Interviewer: The target is the AbiEi antitoxin C-terminal domain-containing protein from Propioniciclava, and the binder is a 70-residue minibinder.

Target sequence: MEPRIWSTSELAALKGWGPAQVRSAVREGRITRVRRGSFIEAPAPRPGAAHIARVRAAAHALGEGTVVSHISAAVLLGLPVPQSLLSSVWVTRPHSNGERTPTLRAFRAPVPDDERTVVQGVPVTSLARTVVDLARTVPFEWGVAAADATLRQGVQRVALEQALDRARRRPGMRRARRVVAFADGRAGSPGESLSRAHFLLQGVPAPVLQRVVRTASGIVVGLGDFGWEDERVIGEFDGALKYDGGLGRPEDVIMAEKRREQAFRDEGWWLVRWGWSELLRPAELAERVRRALDHGRRQTS

Starting binder sequence, the first parent sequence: MYEILRRFYRSFLRALSAADDAEERLRIFKKHLHRLDYYYYFADSDSSRAVERVRAKIMLEFYRRFYRAR

Predicted structure:
């Protein structure tokens, strides 16, 4: 796959980046300047190739006036989406009635010029519009994941709020406002975003995100995805923790993780880890986290 | 696929080497793991194994630099 090349105007239109965000992204190695006004993303695997192929075919077949939106726009824009919604292509056509078939989800809605762009030759809703479209139509936790990812990329919260205001008469806006209000760019991955959303939905106390753990003398020991300060609990999402945590990992990886866990415990933190399969059973995950928090309260009382 | 993952790993090594302090190194490490974890969610069985191998390399190299140097 060829790397995505971004112009300064595309970064502004799609991500809401001004010069400060561009400078920060270059400094942090997230993008690389290839010439004046042009950048490439750091090399990384890109999911969704099969869906993108279906989107391009559908956009070609449906013709002029079709704007790729919702889930399909999210894939093109690099936003996280639930895999279960990728069986159909999602579009918005301002002048055609809505439609739902096994392979196509079409919406009838205005898409002003400033709420669209072109990605890989395909007309697509802008990043902020896409987040609001998702937040209105997909489960709450996945709306949060998309919003968190957008903020993490440096998109300004005011851009999301403006997109909400433009959509205020559409179905699903109560949920969409909740999504944007809850969104937090400090969540470092979709798994963390989904976890954080489920903690809210299941009544788990809100964690601190990206908790740095230090020794008493100030030496940095590690960085946890979630921290519960009073309980001295660190929570971590591990996307590679699947069916059997012991069977799919080399011994030296297991030992490295064990040493890291001991480093947290040496500083008085209890570590809880979970993966994708636990996110499928959020009530059970929440109960496991609550048990860890209860244990921590007893140790610190 | 293997070529993009190889380039991804090299990018991790360059970023890690350029980092100024321990907290920045941790953030680089977590950011790269998070990127792989999202891709892993979409991966087929062959891609999953390749991602797992690169993830293990990142884990072990980070552990070597961060914890053994202390």
């Amino acid at each position: 796959m060829e790397p995505r090349i971004w112009s300064t105007s595309e970064l502004a239109a799609l991500k809401g980046w001004g010069p400060a965000q561009v400078r920060s992204a270059v400094r942090e190695g997230r993008i690389t300047r290839v010439r004046r006004g042009s950048f490439i993303e750091a090399p990384a695997p890109r999911p969704g190739a099969a869906h993108i192929a279906r989107v391009r075919a559908a956009a070609h077949a449906l013709g002029e006036g079709t704007v790729v939106s919702h889930i399909s726009a999210a894939v093109l824009l690099g936003l996280p989406v639930p895999q279960s919604l990728l069986s159909s292509v999602w579009v918005t056509r301002p002048h055609s009635n809505g439609e739902r078939t096994p392979t196509l989800r079409a919406f009838r809605a205005p898409v002003p010029d400033d709420e669209r762009t072109v990605v890989q030759g395909v007309p697509v809703t802008s990043l902020a519009r896409t987040v609001v479209d998702l937040a209105r139509t997909v489960p709450f936790e996945w709306g949060v994941a998309a919003a968190d990812a957008t903020l993490r990329q440096g998109v300004q919260r005011v851009a999301l709020e403006q997109a909400l205001d433009r959509a205020r008469r559409r179905p699903g806006m109560r949920r969409a406002r909740r999504v944007v209000a809850f969104a937090d760019g400090r969540a470092g991955s979709p798994g963390e975003s989904l976890s954080r959303a489920h903690f809210l939905l299941q009544g788990v106390p809100a964690p601190v995100l990206q908790r740095v753990v230090r020794t008493a003398s100030g030496i940095v020991v590690g960085l946890g995805d979630f921290g519960w300060e009073d309980e001295r609990v660190i929570g971590e999402f591990d996307g590679a923790l699947k069916y059997d945590g012991g069977l799919g990992r080399p011994e030296d990886v297991i030992m490295a993780e064990k040493r890291r866990e001991q480093a947290f415990r040496d500083e008085g933190w209890w570590l809880v880890r979970w993966g994708w399969s636990e996110l499928l059973r959020p009530a059970e995950l929440a109960e496991r986290v609550r048990r860890a928090l209860d244990h921590g309260r007893r140790q610190t009382s | 696929m293997y070529e993009i993952l190889r380039r991804f790993y090299r990018s991790f090594l360059r970023a890690l080497s350029a980092a100024d302090d321990a907290e920045e190194r941790l953030r680089i490490f977590k950011k790269h793991l998070h990127r792989l974890d999202y891709y892993y969610y979409f991966a087929d069985s062959d891609s999953s194994r390749a991602v797992e191998r690169v993830r293990a390399k990142i884990m072990l190299e980070f552990y070597r630099r961060f914890y053994r140097a202390r």

All structures and binding effects discussed here are computed, taken from a structure prediction model's scoring of the interface; none is measured.

The first variant carries phenylalanine 42 to tryptophan, in the binder's second helix, and arginine 55 to proline, in its third. How does it fare?

Designer: The pair is predicted to be severely damaging, so the parent sequence stays. In the parent, the binder's Phe42 packs against the target's Pro47 and Gln83, while the binder's Arg55 forms a salt bridge with the target's Asp238 and rests on Ala240. The variant gives no dependable modelled complex, so there are no new contacts to compare. Proline commonly disrupts helices and cannot replace arginine's charge, which may contribute, but the substitutions aren't separated.

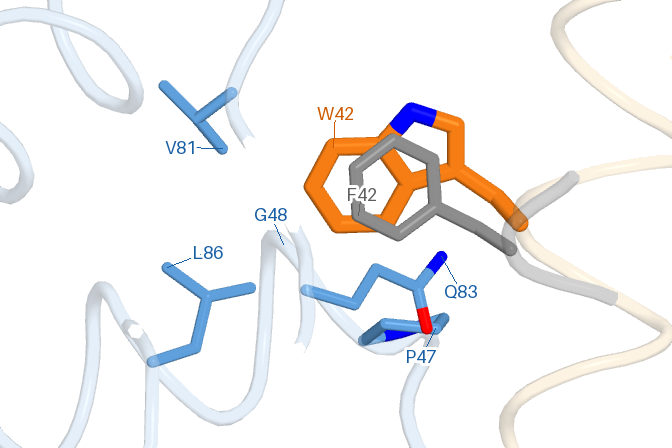
The binder's phenylalanine 42 to tryptophan, with the old side chain in gray, the new one in orange and target residues including Pro47, Gln83 and Leu86 in blue. Here and below, any dashes link polar atoms that lie close in one sampled model; the discussion ignores those that don't recur across predictions.

Interviewer: Next come isoleucine 4 to lysine and serine 11 to threonine, both in the first helix, with tyrosine 39 to phenylalanine in the second. What happens?

Designer: Predicted affinity decreases sharply, and the parent is kept. Ile4 starts out against the target's Pro43, Ala44 and Pro45, Ser11 against Pro43, and Tyr39 against Pro45, Arg46 and Pro47. In the variant the binder shifts, and none of the replacements holds a stable contact. Lysine's charge probably suits that largely nonpolar proline-alanine patch poorly, though the three substitutions arrive together.

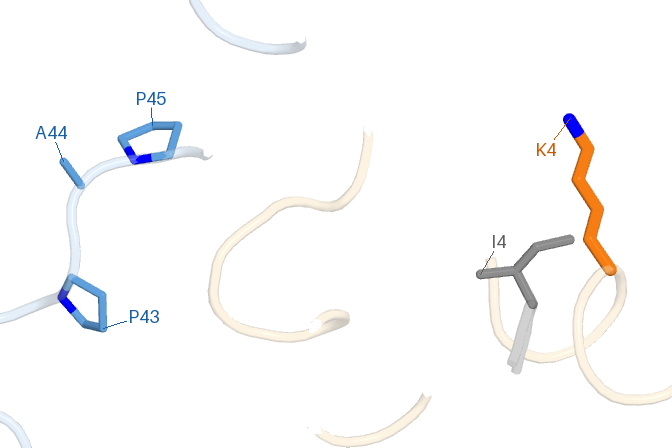
The binder's isoleucine 4 to lysine, shown with the target's Pro43, Ala44 and Pro45.

Interviewer: Now three aromatic replacements: leucine 36 to phenylalanine and tyrosine 40 to tryptophan in the second helix, and tyrosine 63 to phenylalanine in the third. Your reading?

Designer: This variant is predicted to weaken binding greatly, so it isn't carried forward. In the parent, Leu36 only grazes the target's Pro45. Tyr40 packs on Gly239, Ala240 and Lys242 and hydrogen-bonds to Lys242, while Tyr63 lies against Ala256 and Arg259. Again the model finds no reliable complex. The old contacts alone don't reveal which substitution is responsible.

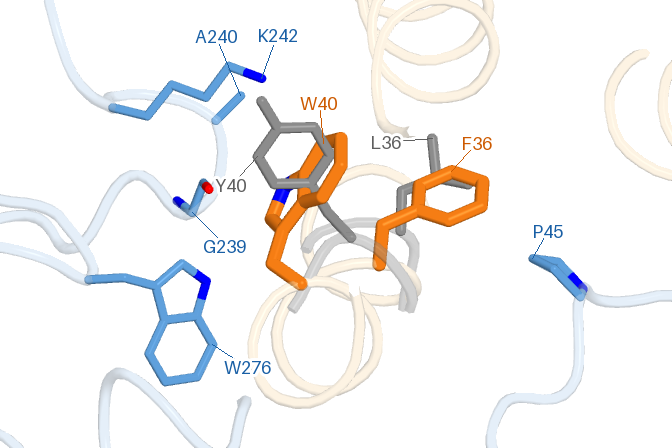
The binder's tyrosine 40 to tryptophan and leucine 36 to phenylalanine, laid onto the parent's pose beside target residues including Pro45, Ala240, Lys242 and Trp276.

Interviewer: What about tyrosine 39 to phenylalanine again, this time with phenylalanine 42 to threonine, both in the second helix?

Designer: That pair is predicted to be tolerated, with essentially no change, and the parent sequence remains in place. Phe39 keeps Tyr39's contacts with the target's Pro45, Arg46 and Pro47, and Thr42 still touches Pro47 and Gln83. Tyr40 loses its contact with Ala240. The hydroxyl of Tyr39 seems dispensable, which makes that substitution an unlikely sole cause of the failure seen alongside lysine 4.

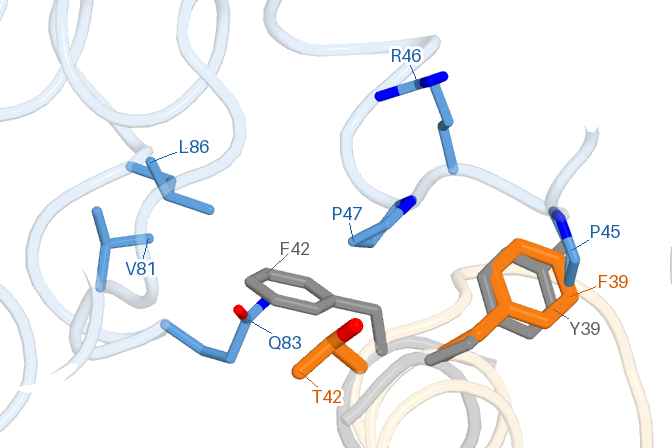
The binder's tyrosine 39 to phenylalanine and phenylalanine 42 to threonine, near target residues including Pro45, Arg46, Pro47 and Gln83.

Interviewer: Position 42 returns with phenylalanine 42 to methionine, joined by alanine 56 to phenylalanine in the third helix. Where does that lead?

Designer: To a clear predicted gain, and this variant becomes the parent sequence. Met42 keeps Pro47 and Gln83 and also reaches the target's Leu86. Ala56 barely meets Val253, whereas Phe56 packs on Arg249, Pro250 and Val253. Elsewhere, Tyr67 now leans on Arg260. The added nonpolar contact plausibly helps, but the pair can't be divided.

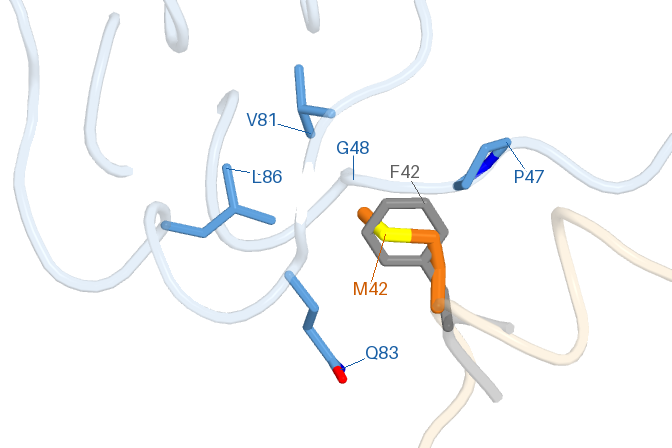
The binder's phenylalanine 42 to methionine, shown with target residues including Pro47, Gln83 and Leu86.

Interviewer: From that parent, consider arginine 27 to methionine in the second helix and phenylalanine 66 to alanine in the third. Does binding hold?

Designer: No, the combination is predicted to be damaging, and the parent is retained. Arg27 makes only marginal contact with the target's Gln210, Val212 and Leu223; Met27 turns up against the target's Glu28 instead. Phe66 packs on Val220 and Val221, but Ala66 has no stable partner. Lys30 also loses its salt bridge with Glu236. Alanine is probably too small to replace the phenylalanine's contacts, though that needn't account for the whole loss.

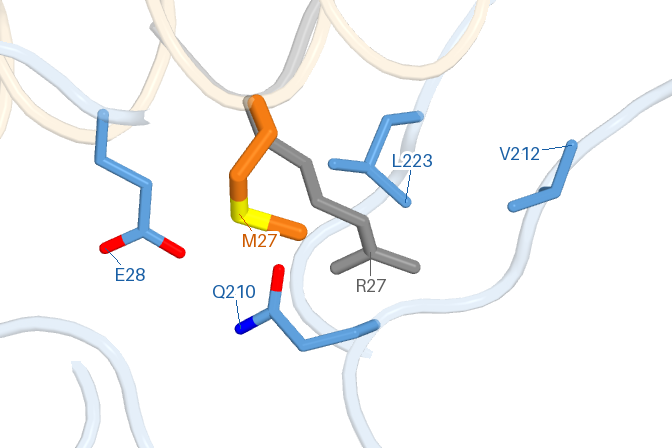
The binder's arginine 27 to methionine, shown with the target's Glu28, Gln210, Val212 and Leu223.

Interviewer: The following variant joins alanine 22 to leucine, in the loop before the second helix, histidine 34 to glycine within that helix, and arginine 70 to glutamine at the chain's end. What is the verdict?

Designer: Predicted affinity increases clearly, and all three are carried forward. Leu22 packs on the target's Val220, which Ala22 hardly reaches, a sensible nonpolar match. The other positions give up contacts: His34 had packed on Ser189 and Glu192 and hydrogen-bonded to Glu192, while Gly34 only brushes Ser189 and Pro190. Gln70 loses Arg70's hydrogen bond to the backbone of Val220. Phe66 also leaves Val220 and Val221, so those contacts aren't indispensable in every context.

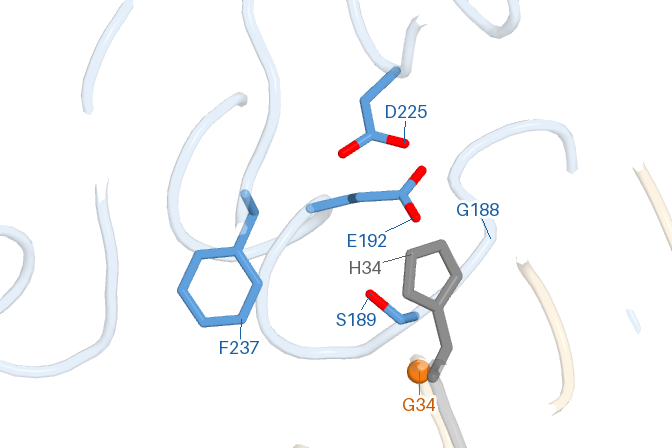
The binder's histidine 34 to glycine, near target residues including Ser189, Glu192 and Asp225.

Interviewer: Lysine 30 to arginine, in the second helix, is paired with tyrosine 67 to arginine, in the closing loop. How does the parent compare?

Designer: The parent is far superior by prediction; the substitutions together are strongly damaging and are dropped. Lys30 forms salt bridges with the target's Asp225 and Glu236 and hydrogen-bonds to the backbone of Leu223. Tyr67 hydrogen-bonds to the backbone of Val221. No trustworthy complex emerges for the variant. Arginine preserves the charge at 30, so charge loss there isn't the explanation. An added positive charge at 67, near the target's Arg260, may be unwelcome.

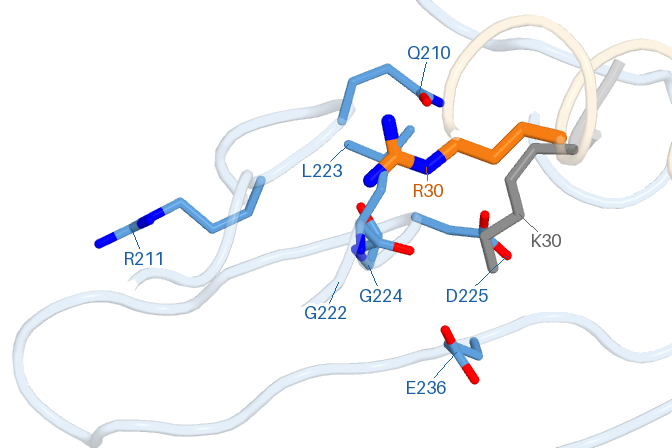
The binder's lysine 30 to arginine, laid onto the parent's pose with target residues including Leu223, Asp225 and Glu236.

Interviewer: Two neighbours in the second helix change next: tyrosine 39 to methionine and tyrosine 40 to leucine. What do the predictions say?

Designer: The pair is predicted to be advantageous, by a clear margin, and becomes the new parent sequence. Met39 retains the contacts with Pro45, Arg46 and Pro47. Tyr40, which by now packs on the target's Tyr243, gives way to Leu40 on Ala240. Nearby, the binder's Glu52 gains a salt bridge with the target's Lys242, and Arg35 packs on Pro45. Nonpolar side chains appear to suit both positions, although their separate shares are unknown.

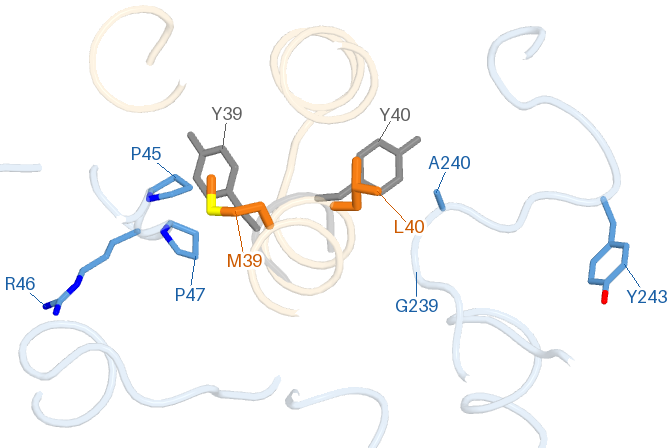
The binder's tyrosine 39 to methionine and tyrosine 40 to leucine, near target residues including Pro45, Pro47, Ala240 and Tyr243.

Interviewer: Tyrosine 38 to tryptophan and tyrosine 41 to phenylalanine also fall in that helix. Are they accepted?

Designer: They are not; a large predicted loss leaves the parent unchanged. Tyr38 packs on the target's Pro47, Pro80 and Pro190 and hydrogen-bonds to the backbone of Val81. Trp38 adds Trp142 and Trp276 but loses that bond. Tyr41 packs on Pro82, Gln83, Trp142 and Trp276 and hydrogen-bonds to the backbone of Gln83; Phe41 keeps only Trp276. More aromatic surface at 38 apparently doesn't compensate for the lost polar contacts.

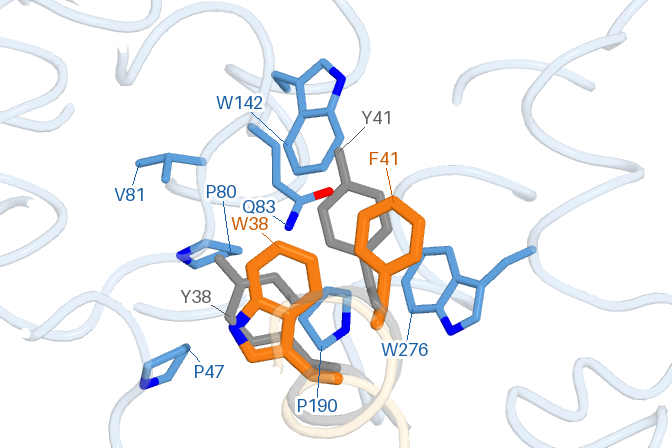
The binder's tyrosine 38 to tryptophan and tyrosine 41 to phenylalanine, among target residues including Val81, Gln83, Trp142 and Trp276.

Interviewer: Suppose both tyrosines become phenylalanine, tyrosine 38 and tyrosine 41 alike, with leucine 22 to methionine in the loop. What then?

Designer: Binding is again predicted to weaken severely, and the parent sequence stands. Met22 still packs on Val220. Phe38 keeps the target's prolines but not the hydrogen bond to Val81. Phe41 holds Trp142 and Trp276, and its own backbone bonds to Gln83, yet the side-chain hydrogen bond is gone. Phenylalanine lacks the hydroxyl, so losing those polar links is a reasonable suspect. Ile4 also leaves Pro43 and Ala44.

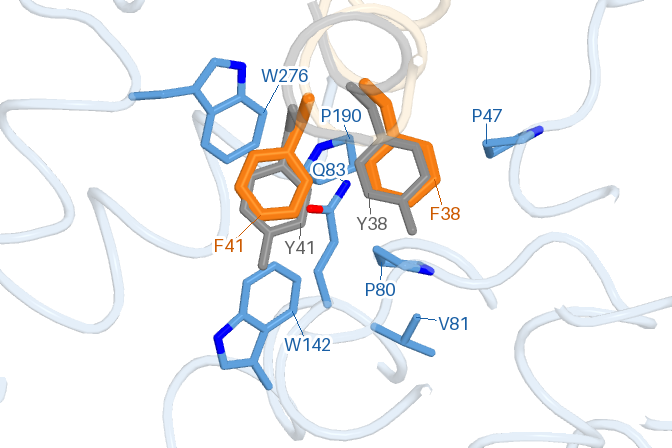
The binder's tyrosine 38 to phenylalanine and tyrosine 41 to phenylalanine, among target residues including Pro80, Val81, Gln83 and Trp142.

Interviewer: Arginine 27 to histidine and arginine 35 to glutamine remove two arginines from the second helix. What is the effect?

Designer: Practically none: the pair is predicted to be tolerated, and the parent is kept. His27 still packs on the target's Leu223. Arg35 packs on Pro45 and hydrogen-bonds to its backbone, while Gln35 finds no lasting contact. Some first-helix contacts also disappear, so the near-neutral result suggests that Arg35's interactions are not essential.

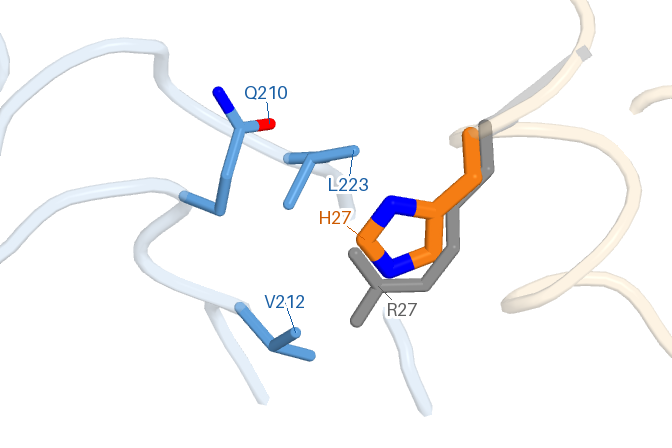
The binder's arginine 27 to histidine, shown with the target's Gln210, Val212 and Leu223.

Interviewer: Here two acidic residues go: aspartate 37 to serine in the second helix and glutamate 52 to leucine in the third. Does the interface cope?

Designer: Poorly; the variant is predicted to be strongly damaging and is set aside. Asp37 hydrogen-bonds to the backbone of the target's Gly239. Ser37 loses that bond, though it still packs on Gly239 and gains a side-chain bond to Trp276. Leu52 cannot form Glu52's salt bridge with Lys242. The whole binder shifts, and Ile4 and Leu5 lose contacts around Pro43 to Pro45. Lost polar pairing may matter, but this variant doesn't say at which position.

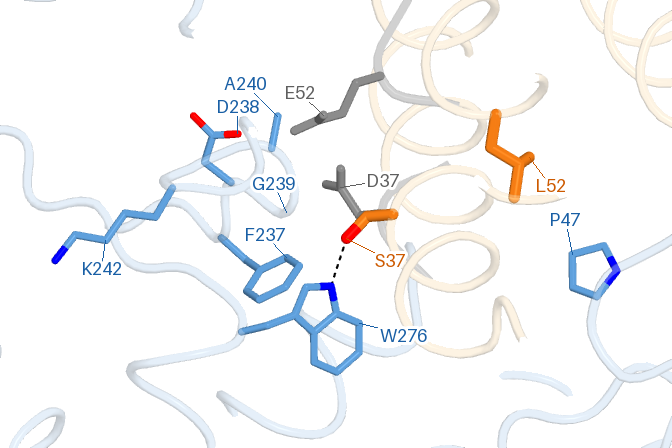
The binder's aspartate 37 to serine and glutamate 52 to leucine, near target residues including Asp238, Gly239, Lys242 and Trp276.

Interviewer: And glutamate 23 to isoleucine with tyrosine 41 to isoleucine, at opposite ends of the second helix?

Designer: Another large predicted loss, so the parent continues. Glu23 packs on the target's Val212 and forms a salt bridge with Arg214; Ile23 packs on Val220 instead and cannot make the bridge. Ile41 stays against Trp142 and Trp276 but loses Tyr41's side-chain hydrogen bond to Gln83. The pose shifts and Ile4 leaves its proline patch. Both lost polar links are plausible contributors.

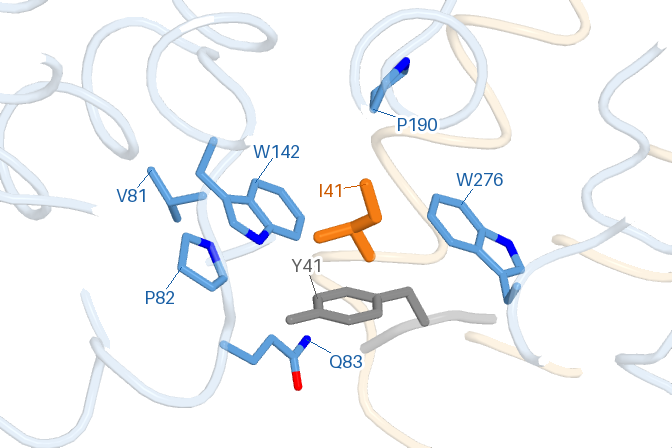
The binder's tyrosine 41 to isoleucine, shown with target residues including Pro82, Gln83, Trp142 and Trp276.

Interviewer: Glutamate 52 to leucine reappears, now with phenylalanine 56 to alanine, both in the third helix. What does this show?

Designer: The pair is predicted to be tolerated, with little change, and the parent sequence is retained. Leu52 swaps the salt bridge with Lys242 for packing on the target's Tyr243. Ala56 keeps Pro250 but drops Arg249 and Val253. Since leucine 52 is tolerated here, the earlier failure beside serine 37 points more towards position 37, though context could matter.

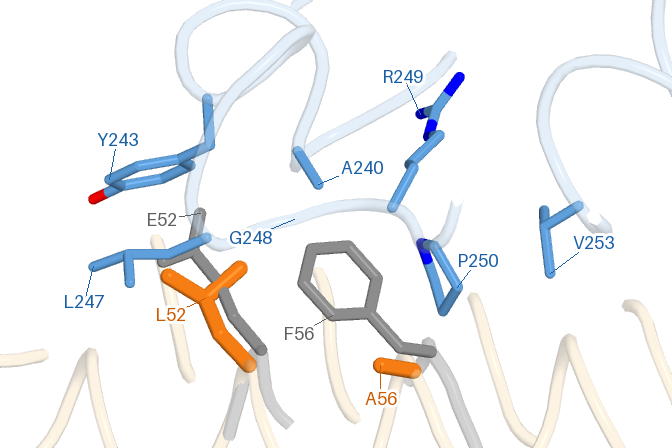
The binder's phenylalanine 56 to alanine and glutamate 52 to leucine, near target residues including Tyr243, Arg249, Pro250 and Val253.

Interviewer: Which sequence is best overall?

Designer: The one that gained methionine 39 and leucine 40, which also carries leucine 22, glycine 34, methionine 42, phenylalanine 56 and glutamine 70. Its predicted gain over the starting design is large.

Final binder sequence: MYEILRRFYRSFLRALSAADDLEERLRIFKKHLGRLDYMLYMADSDSSRAVERVRFKIMLEFYRRFYRAQ

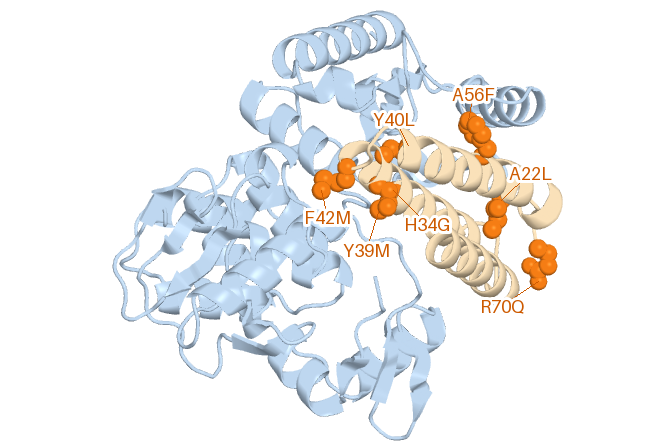
The whole final complex, with the target in pale blue, the binder in pale orange and side chains that differ from the start as orange spheres.

Interviewer: So what does this target want from a binder?

Designer: The predictions favor tyrosine at 38 and 41, where side chains can both pack and hydrogen-bond to the backbones of the target's Val81 and Gln83. Every replacement tried there accompanies a large loss, though never alone. They also favor aspartate at 37, facing Gly239, and charges that match the target: Glu23 towards Arg214, Lys30 towards Asp225 and Glu236, and Arg55 towards Asp238.

Nonpolar side chains suit position 4, against Pro43 to Pro45, and position 22, against Val220. Methionine at 39 and 42 and leucine at 40 belong to the best design, but 39 and 42 also accept other side chains. Positions 27, 35, 52 and 56 look permissive too, although methionine 27 appears in a weaker variant.

What the predictions advise against is lysine at 4, proline at 55, arginine at 67, and giving up the hydroxyls at 38 and 41. Because these substitutions were all tested in company, each warning is a strong suspicion rather than an isolated effect.